Substitutions in a minibinder against a colicin-like immunity protein

The target was the self-protective colicin-like immunity protein from Actinomycetes.

Target sequence, possibly one domain of the protein: MTGPGLDEIEAWFDAVLSGRVTRDEADRWAMRWLRDDSAGLVELDAEQLWALDLLGGIDLPDGSGAGFLHSEEQVREWRDEVRVRRRQSA

Starting sequence of the 93-residue minibinder: SYDEFLYTRGIKLIYLAGLEIAAGGGPIDPAELAAFLEALEKAKEAVPKVDPNNRKLIENSIRFFESLREKFSKVPEVVAAIDRVLDALRAMQ

Here is the predicted structure of the unmutated complex.
Amino acid sequence: MTGPGLDEIEAWFDAVLSGRVTRDEADRWAMRWLRDDSAGLVELDAEQLWALDLLGGIDLPDGSGAGFLHSEEQVREWRDEVRVRRRQSA
Amino acid sequence: SYDEFLYTRGIKLIYLAGLEIAAGGGPIDPAELAAFLEALEKAKEAVPKVDPNNRKLIENSIRFFESLREKFSKVPEVVAAIDRVLDALRAMQ
């Protein structure tokens, strides 16, 4: 079984940034793949692991009760990095 | 960077471990406590490798650990470990 490609992972970043999905939803989606990989049910390559690990924990709080550890700017930078790597792999 | 990525994963593990310990409601299992303290020490060691220009991550991390410190305020070993992480983060400000 193969995991999601960088194009699908990039789309999840876009969905978070546009508000189409919550950070909790993105974390849960990414963590499912990471747990399946750890259990040997899926084989993820290094780029898939790297990109999924950015989404995993995207919902971490900053302790204020209303904010996140990772700023919107940081999330956008990660989306841009995934995009660059996806295009280099094409 | 890879070092900043490892720091971020470390915070996630700390958050999850803290939730498990809090959910227990009773005396902290010694093995869980040891793992929690180890994760905190690894986070402290990773702090200097965070990009110092990532000001938002540093600021938000301080709030995260201050909130965690309050939650574990009655556990001196945890408070001490968190204070070492906070010292490292504040040194980067």

All structures were computer models, and all effects on binding were predicted from them rather than measured.

1. The K12I substitution was predicted to impair recognition of the target relative to the starting design, which served as the initial template. In helix 1 of the binder, K12 had formed a salt bridge with target D27 and rested against target M31, G56 and G57. The mutant could not be placed on the target with confidence. Isoleucine is shorter, branched and uncharged, so it probably gave up both the charge pairing and the reach of lysine. K12 was retained.

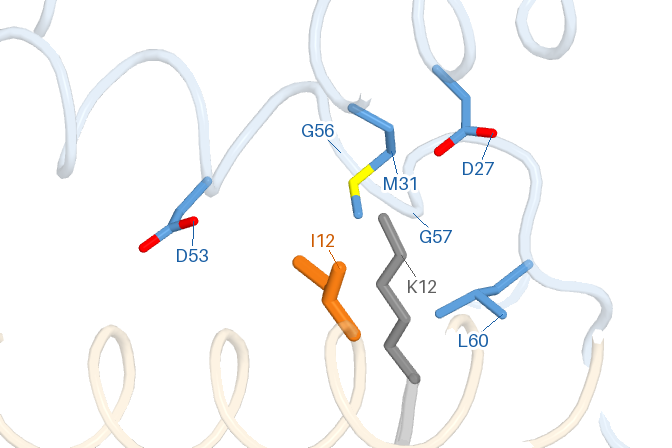
The K12I substitution with target D27, M31, D53, G56, G57 and L60, showing the old side chain in gray, the new one in orange and target residues in blue. Dashes in these pictures mark polar contacts in a single prediction; a bond that most other predictions lack is treated as absent in the text.

2. The binder carrying R9A was a weaker predicted hit than the template. Binder R9, also in helix 1, had formed a salt bridge with D53 in a target helix, whereas the alanine mutant had no reliable bound arrangement. Loss of a positive charge facing this acidic residue was a plausible cause, although removing most of a long side chain may also have mattered. The substitution was discarded.

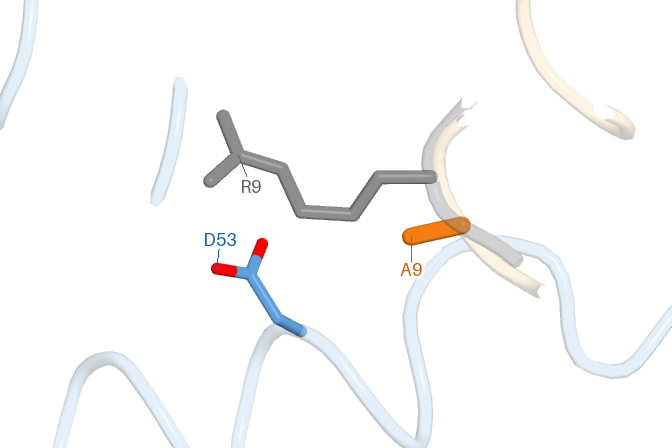
The R9A substitution beside target D53, with the mutant overlaid on the template's pose.

3. In the predictions, the N60H mutant appeared to bind less strongly than the template. From helix 3, binder N60 had lain against target D62 and L69 and hydrogen-bonded to the backbone of target F68 and L69. With histidine, the binding geometry was uncertain. Histidine can also form hydrogen bonds, but its larger ring presumably could not present them to this target loop as the compact amide had. The template was unchanged.

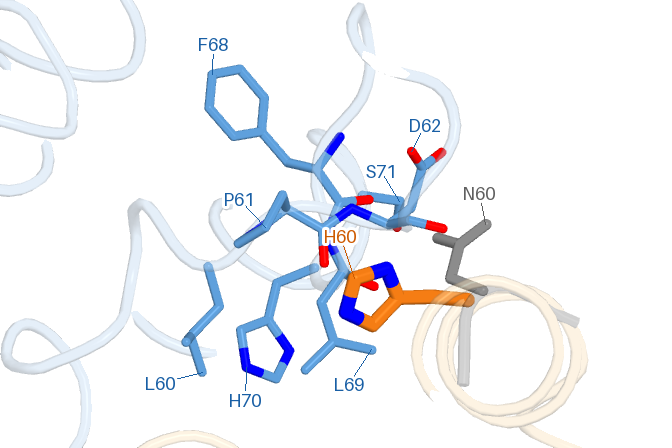
The N60H mutant superimposed on the template's pose, with target L60 to D62 and F68 to S71.

4. The main finding for N60L was that it weakened the modelled interaction. Leucine resembles asparagine in size and branching, but its side chain cannot make the hydrogen bonds that binder N60 had made to the backbone of target F68 and L69. No dependable complex emerged. Together with the histidine result, this suggested that the site required correctly placed polar groups as well as a suitable shape, and N60 was kept.

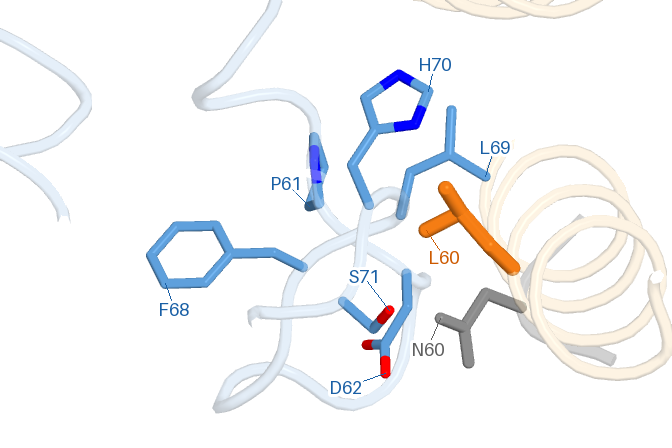
The N60L mutant laid onto the template's pose, with target P61, D62 and F68 to S71.

5. When edited by I11Y, the binder was expected to bind less strongly than the template. Binder I11, in helix 1, had made a nonpolar contact with target L69. The mutant's position on the target was too uncertain for new contacts to be assigned. A long aromatic side chain ending in a hydroxyl may have been difficult to accommodate where a compact aliphatic one had fitted. The substitution was not carried forward.

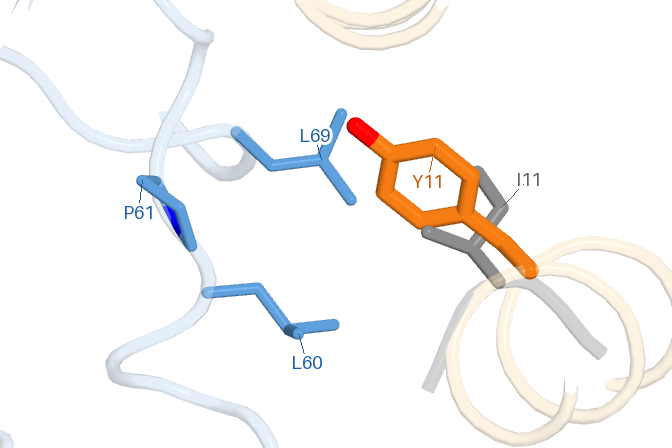
The I11Y mutant overlaid on the template's pose, with target L60, P61 and L69.

6. Once G10A was introduced, the predicted interaction strengthened. Neither glycine nor alanine at this helix 1 position made a lasting contact with the target, and the salt bridge between binder R9 and target D53 was lost, so the contacts did not explain the gain. Alanine favors a helical backbone more than glycine does and may have steadied the segment bearing binder I11 and K12. The G10A mutant became the template.

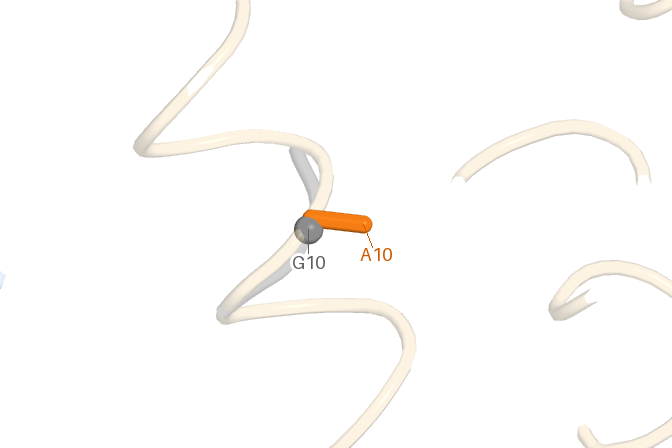
The G10A substitution, with no target residue near enough to be drawn.

7. With E70R, recognition of the target was predicted to deteriorate relative to the new template. Position 70, in binder helix 3, had no persistent target contact before or after the change, leaving the result without a direct explanation. The charge reversal may have disturbed electrostatics within the binder. Although the target is acidic overall, extra positive charge here brought no computed benefit, and E70 was retained.

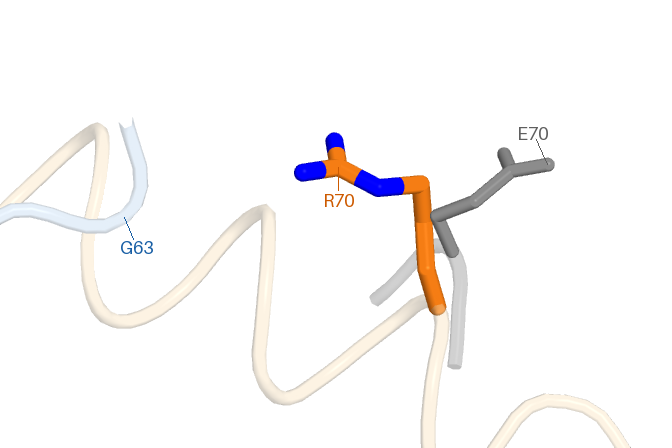
The E70R substitution, shown with target G63.

8. The binder with L57V was a far weaker predicted hit than the template. Binder L57, in helix 3, had rested on target L69, and the valine mutant yielded no trustworthy binding mode. Valine remains hydrophobic but is shorter and branches next to the backbone. It probably reached target L69 less well, and it may also have suited the helix less. The substitution was rejected.

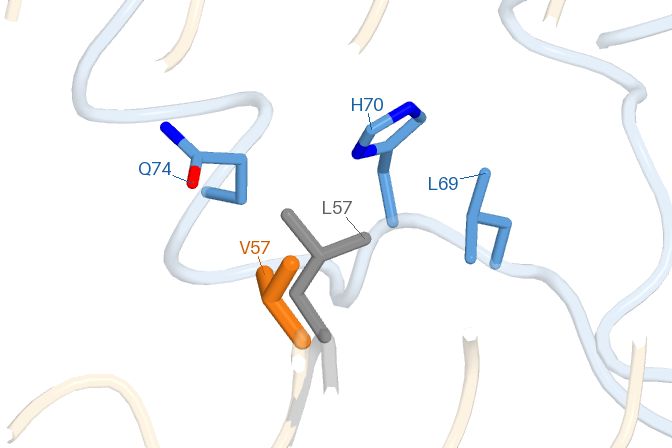
The L57V substitution with target L69, H70 and Q74.

9. The L57A mutant likewise appeared, by computation, to bind far less strongly than the template. Alanine removed most of the binder side chain that had met target L69, and the mutant could not be positioned reliably. Because alanine is well suited to helices, poor helix formation was an unlikely common cause for the two results at this position. Insufficient hydrophobic reach fitted both, and L57 stayed.

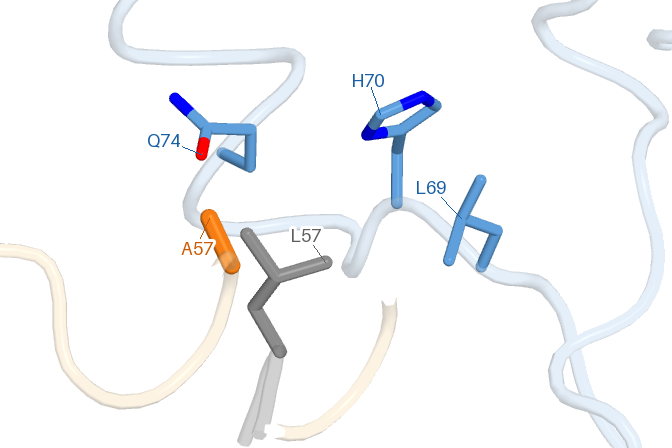
The L57A substitution with target L69, H70 and Q74.

10. The notable effect of N60L, now made in the G10A template, was that it greatly weakened the predicted interaction. Leucine again lacked the amide through which binder N60 had bonded to the backbone of target F68 and L69, and the bound arrangement was again unresolved. Whatever G10A contributed, it apparently could not compensate for the loss of those polar contacts. The template was kept.

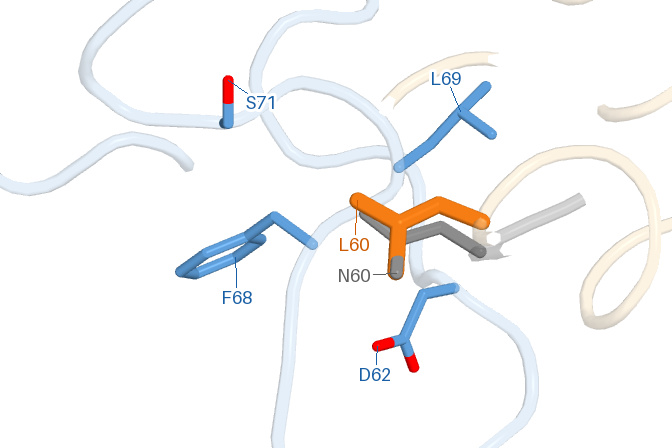
The N60L substitution with target D62, F68, L69 and S71.

11. When the template was edited by N60D, it was expected to bind far less strongly. Binder N60 had been adjacent to target D62 while bonding to the nearby loop backbone, and no convincing placement was found for the mutant. Aspartate preserves the shape of asparagine but replaces its hydrogen-bond donor with a negatively charged oxygen, which target D62 may have repelled. The histidine, leucine and aspartate results all pointed to a need for the neutral amide, and N60 remained.

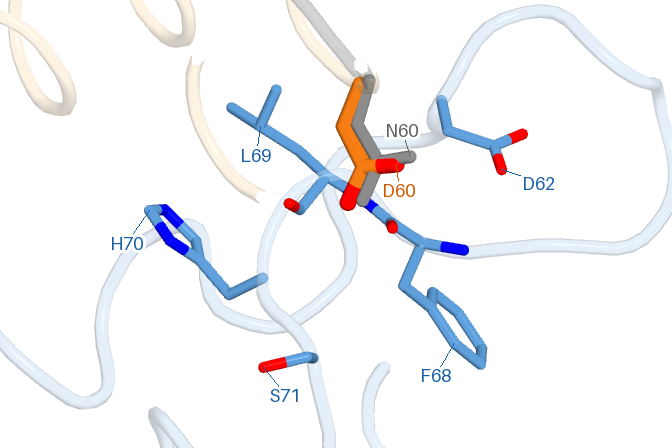
The N60D mutant superimposed on the template's pose, with target D62 and F68 to S71.

12. Once D3P was introduced, the modelled interaction strengthened greatly. Position 3 lay near the start of binder helix 1, where neither residue consistently touched the target. Elsewhere, binder R9 regained its salt bridge with target D53, and binder K12 lost contact with target G56. Proline is often accommodated in the first turn of a helix and may have ordered this end, while removing an aspartate may have eased repulsion from the acidic target. These possibilities could not be separated from the effect of the restored bridge. The template now carried D3P and G10A.

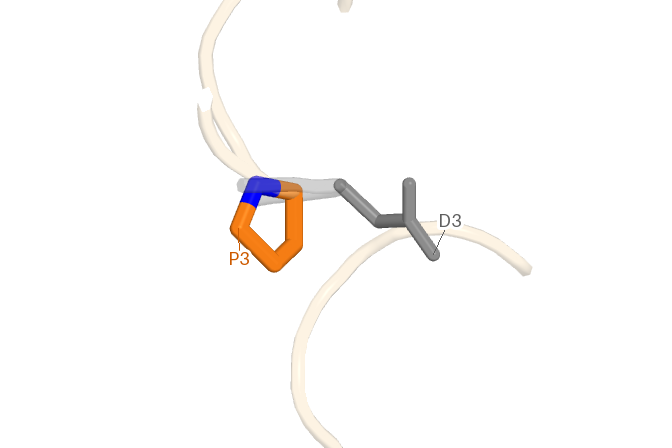
The D3P substitution, with no target residue close enough to appear.

13. With I82T, recognition of the target was predicted to improve. This position lay in binder helix 4, and neither isoleucine nor threonine maintained contact with the target, so the interface offered no explanation. Threonine keeps a branch next to the backbone but is smaller and more polar, and it may have altered how the binder's helices settled together. I82T joined D3P and G10A in the template.

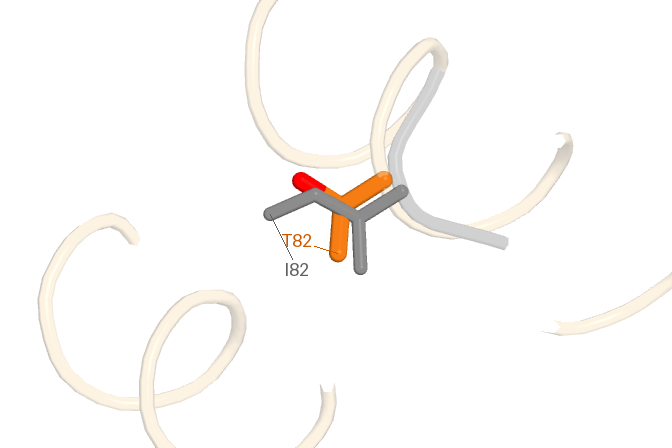
The I82T substitution, with no target residue within drawing distance.

14. The binder with R55K was a predicted hit comparable to the template. Although position 55 in helix 3 lay between the interface residues N54 and K56 of the binder, neither arginine nor lysine engaged the target steadily. Exchanging one long, positive side chain for another presumably changed little at such a site. The substitution was not adopted.

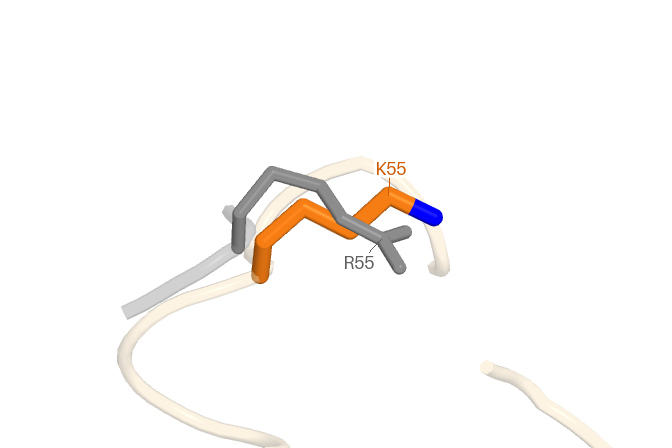
The R55K substitution, with no target residue near enough to be shown.

15. The I11L mutant appeared in the predictions to bind far less strongly than the template. In this template, binder I11 had contacted both L60 and L69 of the target, whereas leucine kept only the contact with L69. Binder F64 also ceased to pack against target D62. Since the two side chains are isomers, the loss probably reflected shape, with the shifted branch unsettling the fit to the target loop. A close steric requirement would also account for the tyrosine result, and I11 was retained.

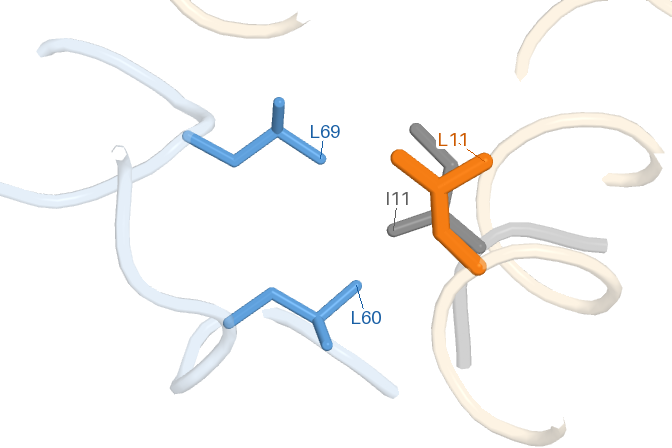
The I11L substitution with target L60 and L69.

16. The key result for L57V, repeated in the template carrying D3P, G10A and I82T, was that it greatly weakened the computed interaction. Where binder L57 had sat against target L69, valine only grazed target L69, H70 and Q74. This supported the earlier inference that a shorter side chain could not adequately span the gap, even with favorable substitutions elsewhere. The mutant was set aside.

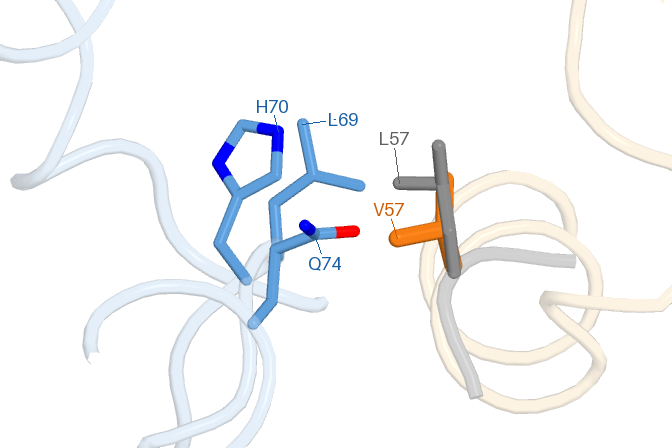
The L57V substitution in the updated template, with target L69, H70 and Q74.

The best design overall was the mutant described in paragraph 13, which combined D3P, G10A and I82T. It was predicted to bind far more strongly than the starting design, and its interface was modelled with confidence.

Final sequence: SYPEFLYTRAIKLIYLAGLEIAAGGGPIDPAELAAFLEALEKAKEAVPKVDPNNRKLIENSIRFFESLREKFSKVPEVVAATDRVLDALRAMQ

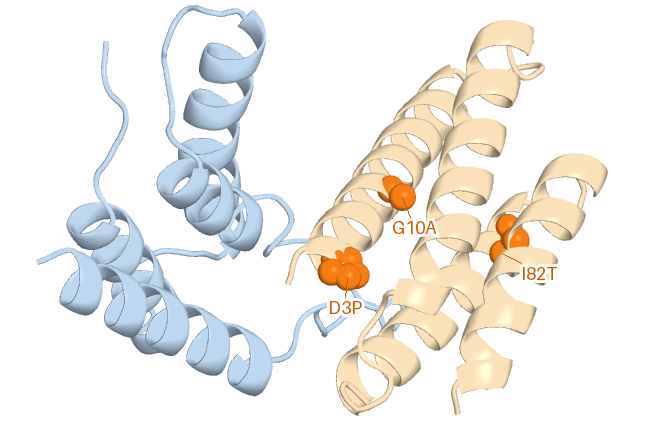
The whole final complex, with the target in pale blue, the binder in pale orange and the side chains that differ from the start as orange spheres.

The predictions favored a binder that held the target loop from L60 to S71 with helices 1 and 3. Target L69 was central, being contacted by binder I11, L57 and N60. Among the residues compared, the preferred side chains were isoleucine at 11, shaped to meet target L60 and L69; leucine at 57, long enough to reach target L69; and asparagine at 60, whose neutral amide bonded to the loop backbone. Lysine was preferred at binder position 12, where it paired with target D27 and, in the final model, lay against target M31 and L60. Arginine was favored over alanine at binder position 9, although its bridge to target D53 came and went and was not among the final contacts.

The remaining interface positions were never varied, so their preferences could only be inferred from the model. The aromatic binder residues F5, Y15 and F64 covered target D53, L60 and P61, and P61 and D62, respectively, with F64 also forming a backbone hydrogen bond to target D62. Binder T8 and N54 hydrogen-bonded to target H70 and Q74, respectively, and binder R63 formed a salt bridge with target D62. Binder K56 met target S71, and binder S67 met target G63.

The predictions disfavored shortening binder L57, reshaping or enlarging I11, replacing the amide of N60, removing the basic side chains at 9 and 12, and reversing the charge at 70. Every predicted gain arose at a position without steady target contact. The favored approach was therefore to preserve the contacting side chains and adjust the supporting structure, here with proline near the start of helix 1, alanine in place of a helical glycine, and threonine in helix 4.